# Paired replacements in a minibinder against a Fur family peroxide stress response regulator

The target was the Fur family transcriptional regulator (peroxide stress response regulator) from Aerococcus.

Target sequence: MMKASPSVLAEHLDNNIEKLRHLGVRITNQRRAILKYIIETKTHPTVEQIYQKLKPRFDELSLATVYNTINLLVKNGMIQELVYHDGAKHYDYLLENHYHLICEECGQIKDVFYPRLTEVEEVAKKQTGYQVYGHRLELYGLCPECQKKHQ

Starting binder sequence: SRERRFREGMAYLRELFGRFDAAFEAGDASRSSFLYHDMLSFTRAYFKDDPEGKERAALEMRQLFKDTGSSILAEIGKKFVKALLQ

Backbone model:
């Protein structure tokens, strides 16, 4: 996962809080802090790790509050539960992917949003019988600045 | 009531769509991506126990994509329905 700027992470937090309110979830300062931490962390924390990280900031934060908040986020599709080889449950914030467009002349890379092209994976499975786990796709072209050089 | 709940969920989805459409037209790939994901995840969560409501919401969302008049967004709308109802 690429490191996002602080303004992008703040927007993710604001959007997710608004979504939770429309799902009927009450947003407390403790729940906000739990969600903020999960969005910003570069790790896959356990409930205990989240609790230990946040406990110094809140006089009355309980392990039960962290656990209940995490369950709520999983149920609403905002984070996913991972089971590691240590048998403990770890949690990961879900981000959507996007594609890259590369200028063949100058090498500039632009991001392009399009829904994941799962149909390519479906066609590959049909044609080969393989179980297909994913794909990588890059676009190539000529950026506007390089186009101007050819006028 | 069930209809009131449906209308409340759709009002929010329409608001999310407006933000998505603006981000898409501005070429903001990052915001487009997470707003698209937010529309999917909210619909799945909000209608988790209401498959008829989920299907109805999916079709209304497809119409929003189509009503932009953009063939690209109309195609994205078809993918949205497929992703939601699979």
């Amino acid at each position: 996962m690429m490191k996002a700027s602080p303004s992008v992470l703040a927007e993710h937090l604001d959007n997710n809080i608004e979504k939770l309110r429309h799902l009927g979830v009450r947003i407390t300062n403790q729940r906000r802090a739990i969600l903020k931490y999960i969005i910003e962390t570069k790790t896959h924390p356990t409930v205990e790790q989240i609790y230990q990280k946040l406990k110094p900031r809140f006089d009355e934060l309980s392990l039960a509050t962290v656990y209940n908040t995490i369950n709520l986020l999983v149920k609403n599709g905002m984070i996913q539960e991972l089971v590691y080889h240590d048998g403990a449950k770890h949690y990961d914030y879900l981000l959507e992917n996007h594609y890259h467009l590369i200028c063949e002349e100058c090498g500039q890379i632009k991001d392009v949003f399009y829904p994941r092209l799962t149909e390519v994976e479906e066609v590959a499975k049909k044609q080969t019988g393989y179980q297909v786990y994913g794909h990588r796709l890059e676009l190539y072209g000529l950026c506007p600045e390089c186009q101007k050089k050819h006028q | 009531s069930r209809e009131r709940r449906f209308r409340e969920g759709m009002a929010y989805l329409r608001e999310l769509f407006g933000r998505f459409d603006a981000a898409f037209e501005a070429g903001d790939a990052s915001r487009s991506s997470f707003l698209y994901h937010d529309m999917l995840s909210f619909t799945r969560a909000y209608f988790k126990d209401d498959p008829e409501g989920k299907e109805r919401a999916a079709l209304e969302m497809r119409q929003l994509f189509k009503d932009t008049g953009s063939s690209i967004l109309a195609e994205i709308g078809k993918k949205f329905v497929k992703a939601l109802l699979q």

Every structure and reported effect came from computational prediction rather than measurement.

## Design 1: F42→Y and K79→Q

The starting binder served as the parent sequence, meaning the best design so far. Its F42, in helix 2, lay against target K19, H22 and L23, while its K79, in helix 4, contacted target Y114 and P115 and formed a salt bridge with E119. When F42→Y and K79→Q were introduced, predicted binding was greatly weakened. The complex could not be modelled reliably. Burial of the added hydroxyl or loss of the positive charge may have been responsible.

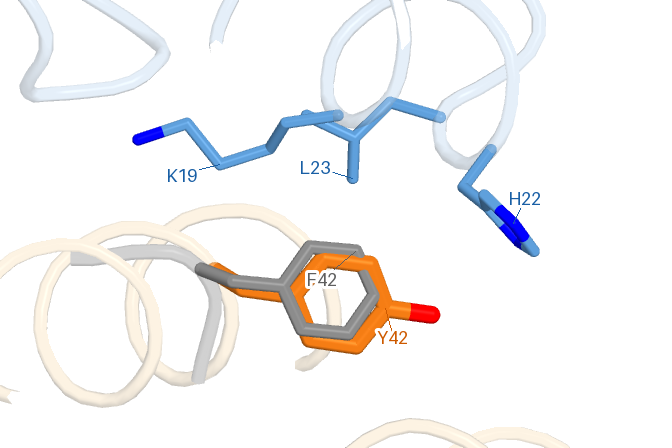
F42→Y near target K19, H22 and L23, with the old side chain in gray, the new one in orange and target residues in blue. Here and below, any dashes link polar atoms that lie close in one sampled model; the text counts only contacts that most of the models share.

## Design 2: F24→L and R31→S

Binder F24, in helix 1, touched target F113, and R31, in helix 2, formed a salt bridge with target E11. The binder bearing F24→L and R31→S underperformed the parent sequence in the prediction. Its placement was uncertain. Both replacements shortened a contacting side chain, plausibly costing aromatic packing and a charge pair.

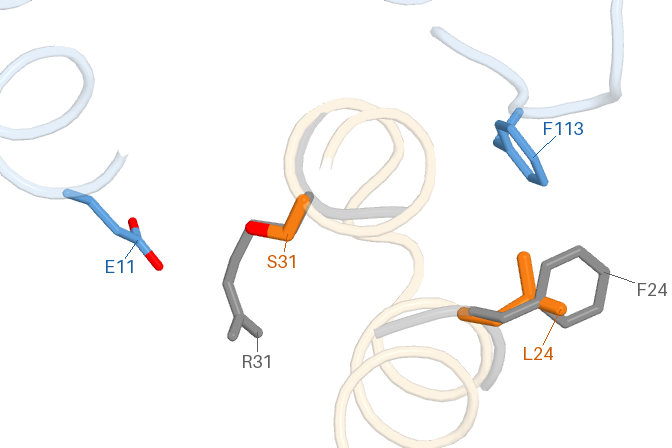
F24→L and R31→S with target E11 and F113.

## Design 3: E15→K and K79→V

Binder E15, in helix 1, sat near the like-charged target E18, and K79 met target Y114, P115 and E119. With E15→K and K79→V, the design was expected to bind about as tightly as the parent sequence. Binder K15 formed a salt bridge with target E18, whereas V79 kept only the P115 contact. The gain and loss may have cancelled, or both may have been minor. Neither replacement was retained.

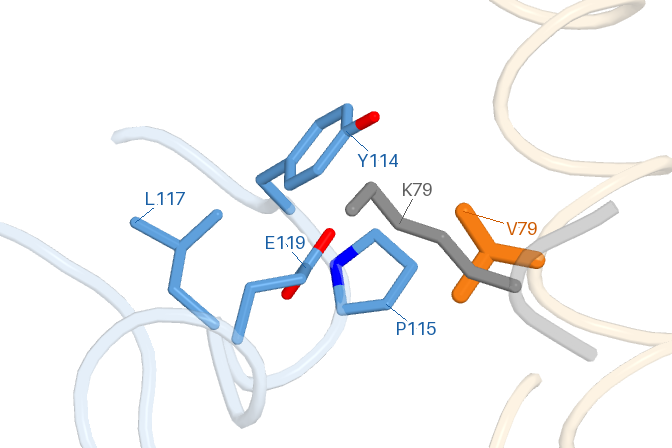
K79→V with target Y114, P115, L117 and E119.

## Design 4: S32→R and D38→V

In binder helix 2, S32 rested against target F113 and D38 paired with target K19. Introducing S32→R and D38→V sharply weakened predicted binding. No dependable binding mode emerged. Arginine may have been too large for the space beside F113, and valine could not balance the lysine's charge.

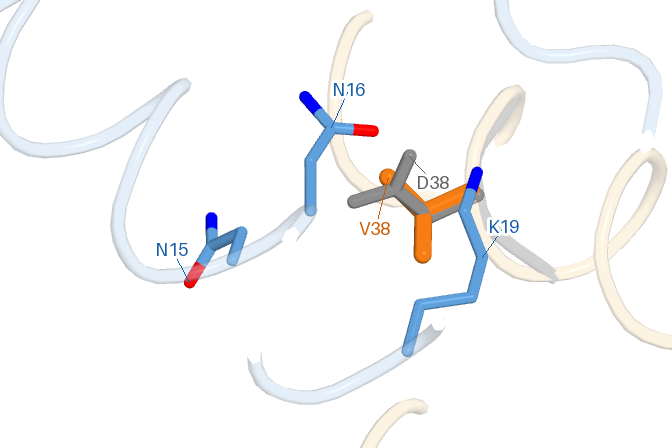
D38→V laid onto the parent's pose, with target N15, N16 and K19.

## Design 5: G18→A and A45→V

Binder G18, in helix 1, had no consistent target contact, while A45, in helix 2, touched target L23 and N76. The design carrying G18→A and A45→V was predicted to underperform the parent sequence. A18 likewise made no lasting contact, and V45 kept both of alanine's partners. Binder A29 gained target H98, binder F34 exchanged target E11 for N15, and the salt bridge from binder K82 to target E122 disappeared. The branched valine may have nudged the helix, although the contacts did not establish a cause.

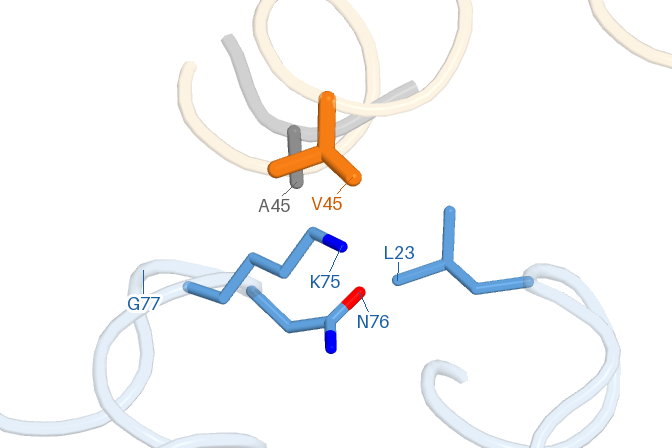
A45→V with target L23, K75, N76 and G77.

## Design 6: E15→M and Y36→H

Binder E15 lay close to target E18, and Y36, in helix 2, covered target F113 and P115. The combination of E15→M and Y36→H gave a much looser predicted binder than the parent sequence. The model could not place it with confidence. Since methionine removed a likely repulsion, suspicion fell more on the smaller, more polar histidine facing two nonpolar rings.

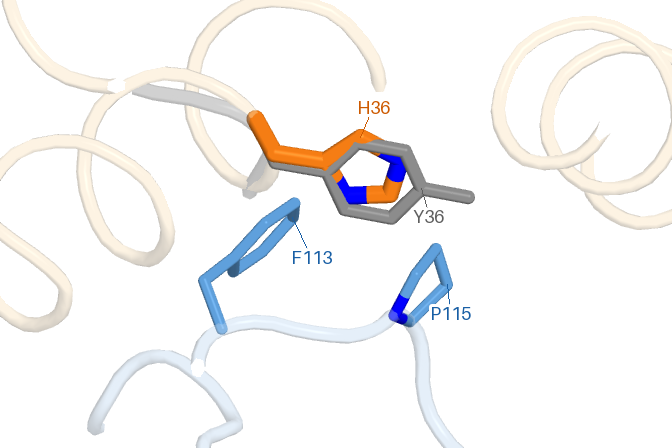
Y36→H with target F113 and P115.

## Design 7: F20→L and A45→M

Binder F20, in helix 1, was another partner of target F113, and A45 adjoined target L23 and N76. When F20→L and A45→M were introduced, predicted binding fell steeply. The arrangement of the two chains was unresolved. Leucine may have left a gap around F113, or methionine may have overfilled a site suited to alanine.

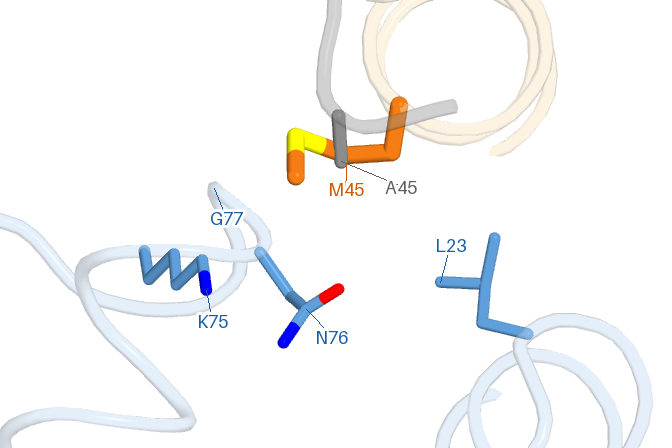
A45→M with target L23, K75, N76 and G77.

## Design 8: F34→L and A45→I

Binder F34, in helix 2, leaned on target E11 and H12, while A45 contacted target L23 and N76. The binder bearing F34→L and A45→I fared worse than the parent sequence in the prediction. No reliable complex was obtained. Valine, methionine and isoleucine at position 45 had each accompanied a decline, suggesting limited room, though losing the ring at position 34 could also have contributed.

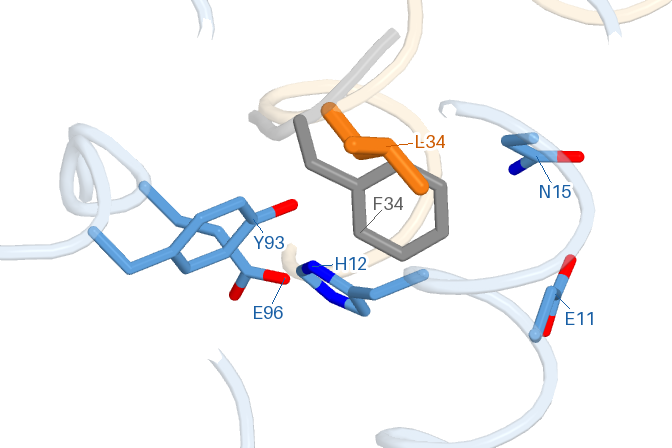
F34→L with target E11, H12, N15, Y93 and E96.

## Design 9: R31→Y and H37→M

Binder R31 paired with target E11, and H37, also in helix 2, hydrogen-bonded to target E96. The design with R31→Y and H37→M was a looser predicted binder than the parent sequence. Y31 reached target E11 through a hydrogen bond instead of a salt bridge, and M37 contacted target L94 instead of E96. Binder S30, S33 and F34 gained contacts with target E96, N97 and Y93, respectively, but F34 lost target E11 and binder K82 lost target E122. The new contacts apparently did not make up for the missing charge pairs.

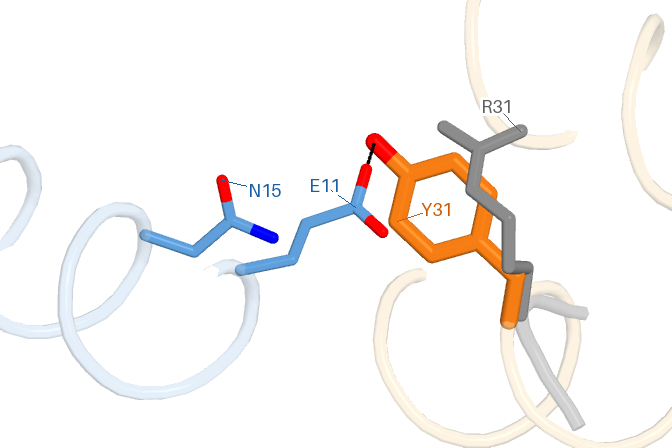
R31→Y with target E11 and N15.

## Design 10: F34→S and D38→Y

Binder F34 contacted target E11 and H12, and D38, one turn further along, formed the salt bridge to target K19. Introducing F34→S and D38→Y greatly reduced predicted binding. The binder's position was left in doubt. Serine probably offered too little surface, while tyrosine put a bulky neutral group where a compact acid had met the lysine.

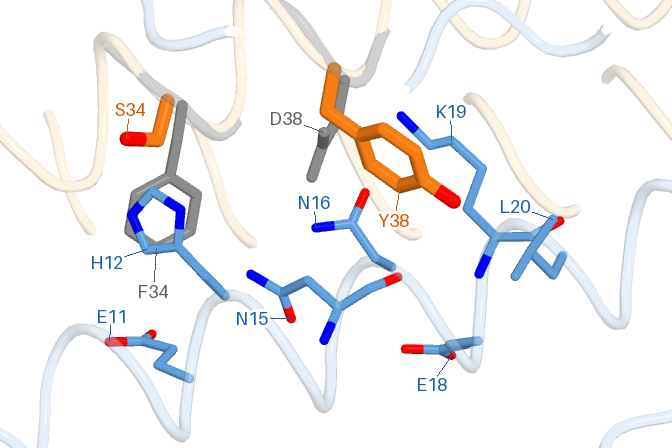
D38→Y and F34→S laid onto the parent's pose, with target E11, H12, N15, N16, E18, K19 and L20.

## Design 11: D38→S and Y46→L

Binder D38 paired with target K19, and Y46, late in helix 2, touched target L23. The binder carrying D38→S and Y46→L was predicted to fall far short of the parent sequence. It had no well-defined binding mode. Small, branched and aromatic replacements of D38 had all accompanied large losses, pointing to a need for its charge, although each came with a second replacement.

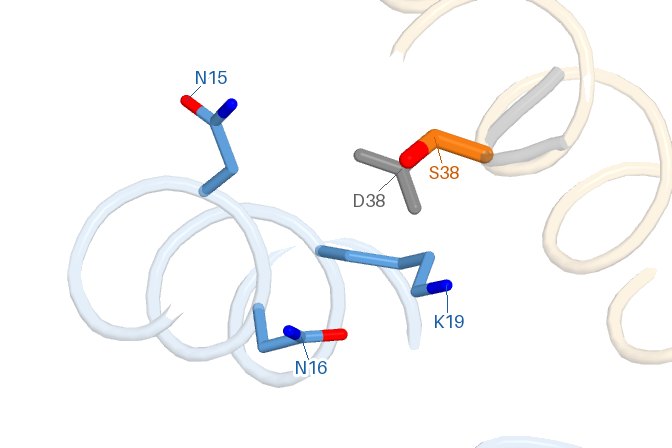
D38→S laid onto the parent's pose, with target N15, N16 and K19.

## Design 12: F24→L and Y46→V

Binder F24 and Y46 met target F113 and L23, respectively. With F24→L and Y46→V, the design was expected to bind much more loosely than the parent sequence. The modelled complex was unreliable. As with the earlier replacements at these positions, smaller aliphatic side chains may have failed to span the distance covered by the rings.

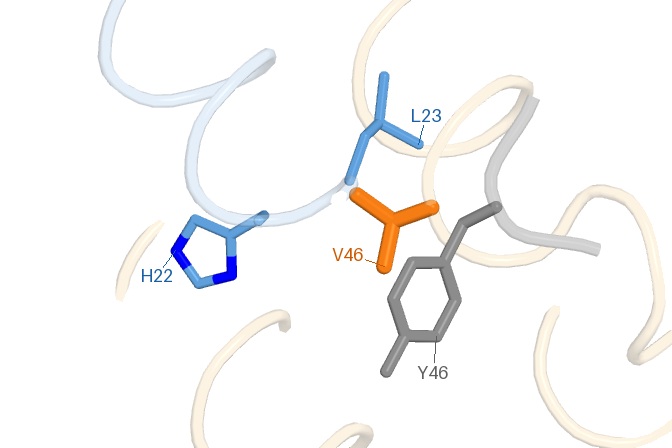
Y46→V with target H22 and L23.

## Design 13: S33→A and K79→E

Binder S33, in helix 2, touched target E96 and F113 and hydrogen-bonded to the backbone of N97, while K79 contacted target Y114, P115 and E119. When S33→A and K79→E were introduced, predicted binding was severely weakened. No trustworthy placement was found. Glutamate at position 79 would probably repel target E119, unlike the valine tolerated in design 3. Alanine also removed a hydroxyl without adding packing surface.

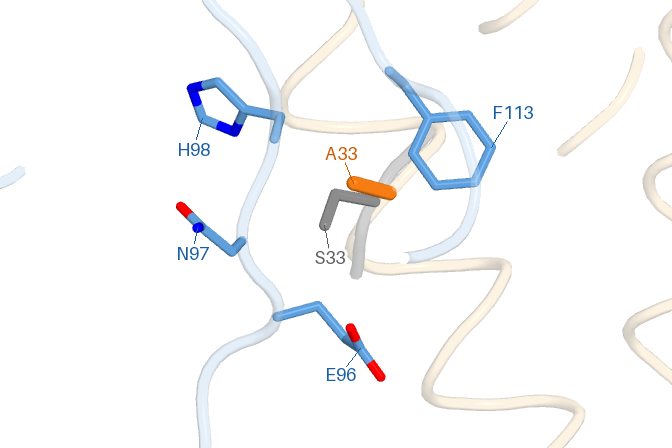
S33→A laid onto the parent's pose, with target E96, N97, H98 and F113.

## Design 14: Y12→F and F34→H

Binder Y12, in helix 1, lay across target E18, K19 and H22 and hydrogen-bonded to the K19 backbone, while F34 touched target E11 and H12. The binder bearing Y12→F and F34→H outperformed the parent sequence in the prediction and became the new parent. F12 kept all three partners without the hydrogen bond, suggesting that the ring mattered more than the hydroxyl. H34 retained target H12 and exchanged E11 for Y93. A polar ring may have suited these partly polar surroundings, but the two effects could not be separated.

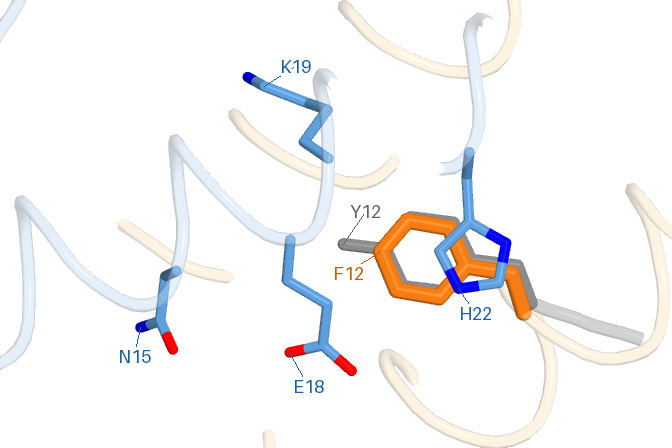
Y12→F with target N15, E18, K19 and H22.

## Design 15: R19→K and S33→L

In the new parent, binder R19, in helix 1, formed a salt bridge with target E18, while S33 touched target E96 and F113 and hydrogen-bonded to the E96 backbone. The design with R19→K and S33→L was a much tighter predicted binder than the parent sequence and succeeded it.

Binder K19 hydrogen-bonded to target N15, which binder L16 now also touched, and L33 nestled among target L95, E96, N97 and F113. Binder H34 gained a hydrogen bond to the target L95 backbone, binder H37 moved from target L94 to L95, and binder E15 no longer sat close to target E18. Leucine probably filled hydrophobic space that serine, like alanine, was too small to occupy, although the lysine may have shared in the gain.

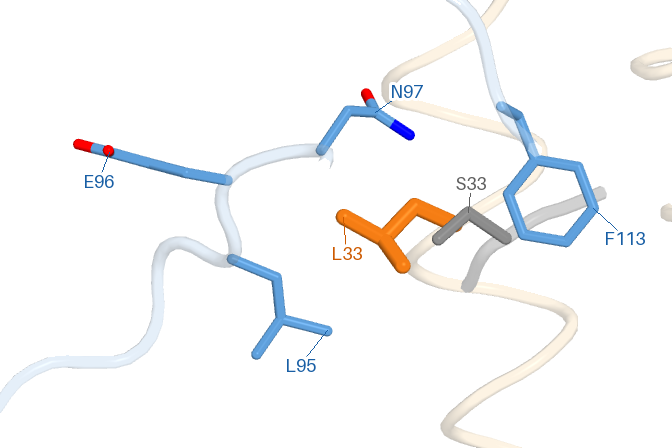
S33→L with target L95, E96, N97 and F113.

## Design 16: F12→L and E75→L

Binder F12 lay against target E18, K19 and H22, whereas E75, in helix 4, only grazed target Y114. Introducing F12→L and E75→L into the parent sequence greatly weakened predicted binding. The binder shifted, leaving L12 without a persistent contact and L75 still only brushing Y114. Binder K79 gained a hydrogen bond to the target R116 backbone, but binder L16 and K19 lost target N15, and binder R31 lost its salt bridge with target E11. The ring at position 12 had probably helped anchor helix 1.

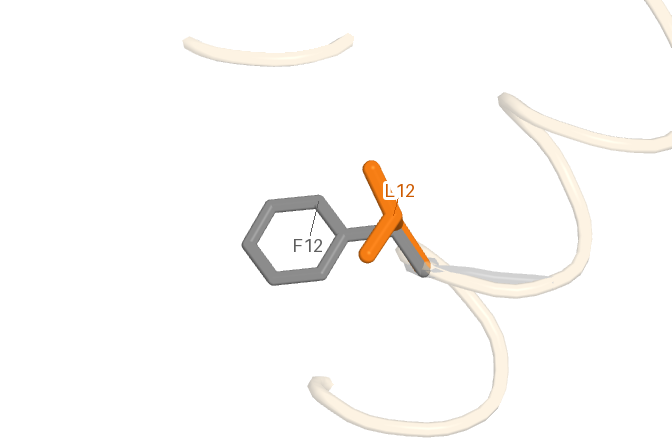
F12→L with the old binder laid onto the new pose, where no target residue is close enough to be drawn.

## Design 17: F12→L and Y36→S

Binder F12 contacted target E18, K19 and H22, and Y36 covered target F113 and P115. The binder bearing F12→L and Y36→S was predicted to underperform the parent sequence by a wide margin. Its position could not be established. Each replacement removed a broad aromatic surface, a likely cost given designs 6 and 16.

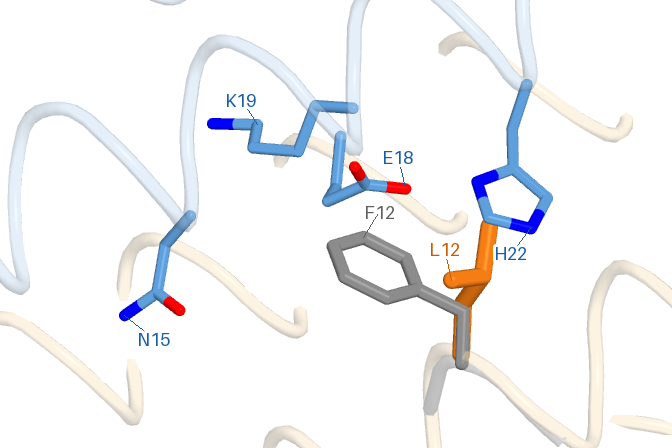
F12→L laid onto the parent's pose, with target N15, E18, K19 and H22.

## The resulting binder

Design 15 was the best overall, carrying Y12→F, R19→K, S33→L and F34→H. Its interface was modelled with confidence, and its predicted binding was far stronger than that of the starting binder.

Final binder sequence: SRERRFREGMAFLRELFGKFDAAFEAGDASRSLHLYHDMLSFTRAYFKDDPEGKERAALEMRQLFKDTGSSILAEIGKKFVKALLQ

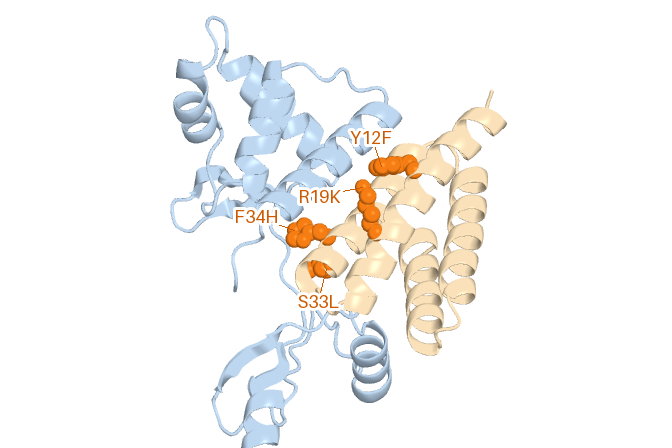
The whole final complex, with the target in pale blue, the binder in pale orange and side chains differing from the start as orange spheres.

## What the predictions favored

Because replacements came in pairs, preferences at single positions remained inferences. The predictions favored a hydrophobic enclosure of target F113 by binder F20, F24, L33 and Y36, with small residues at 29 and 32. Binder I76 and K79 extended this surface over target Y114 and P115.

Against the target helix bearing K19, H22 and L23, they favored aromatic rings at binder positions 12, 42 and 46, with alanine at 45. Polar contacts completed the interface: binder D38 with target K19, binder R31 with target E11, binder K19 with target N15, and binder H34 and H37 with the target backbone at L95 and G77. Binder K79 and K82 faced target E119 and E122, although valine at 79 was tolerated alongside E15→K.

The predictions argued against exchanging the contacting rings for smaller aliphatic or polar side chains (histidine at 34 excepted), adding bulk at 32 or 45, removing the charge at 31 or 38, and placing an acid at 79.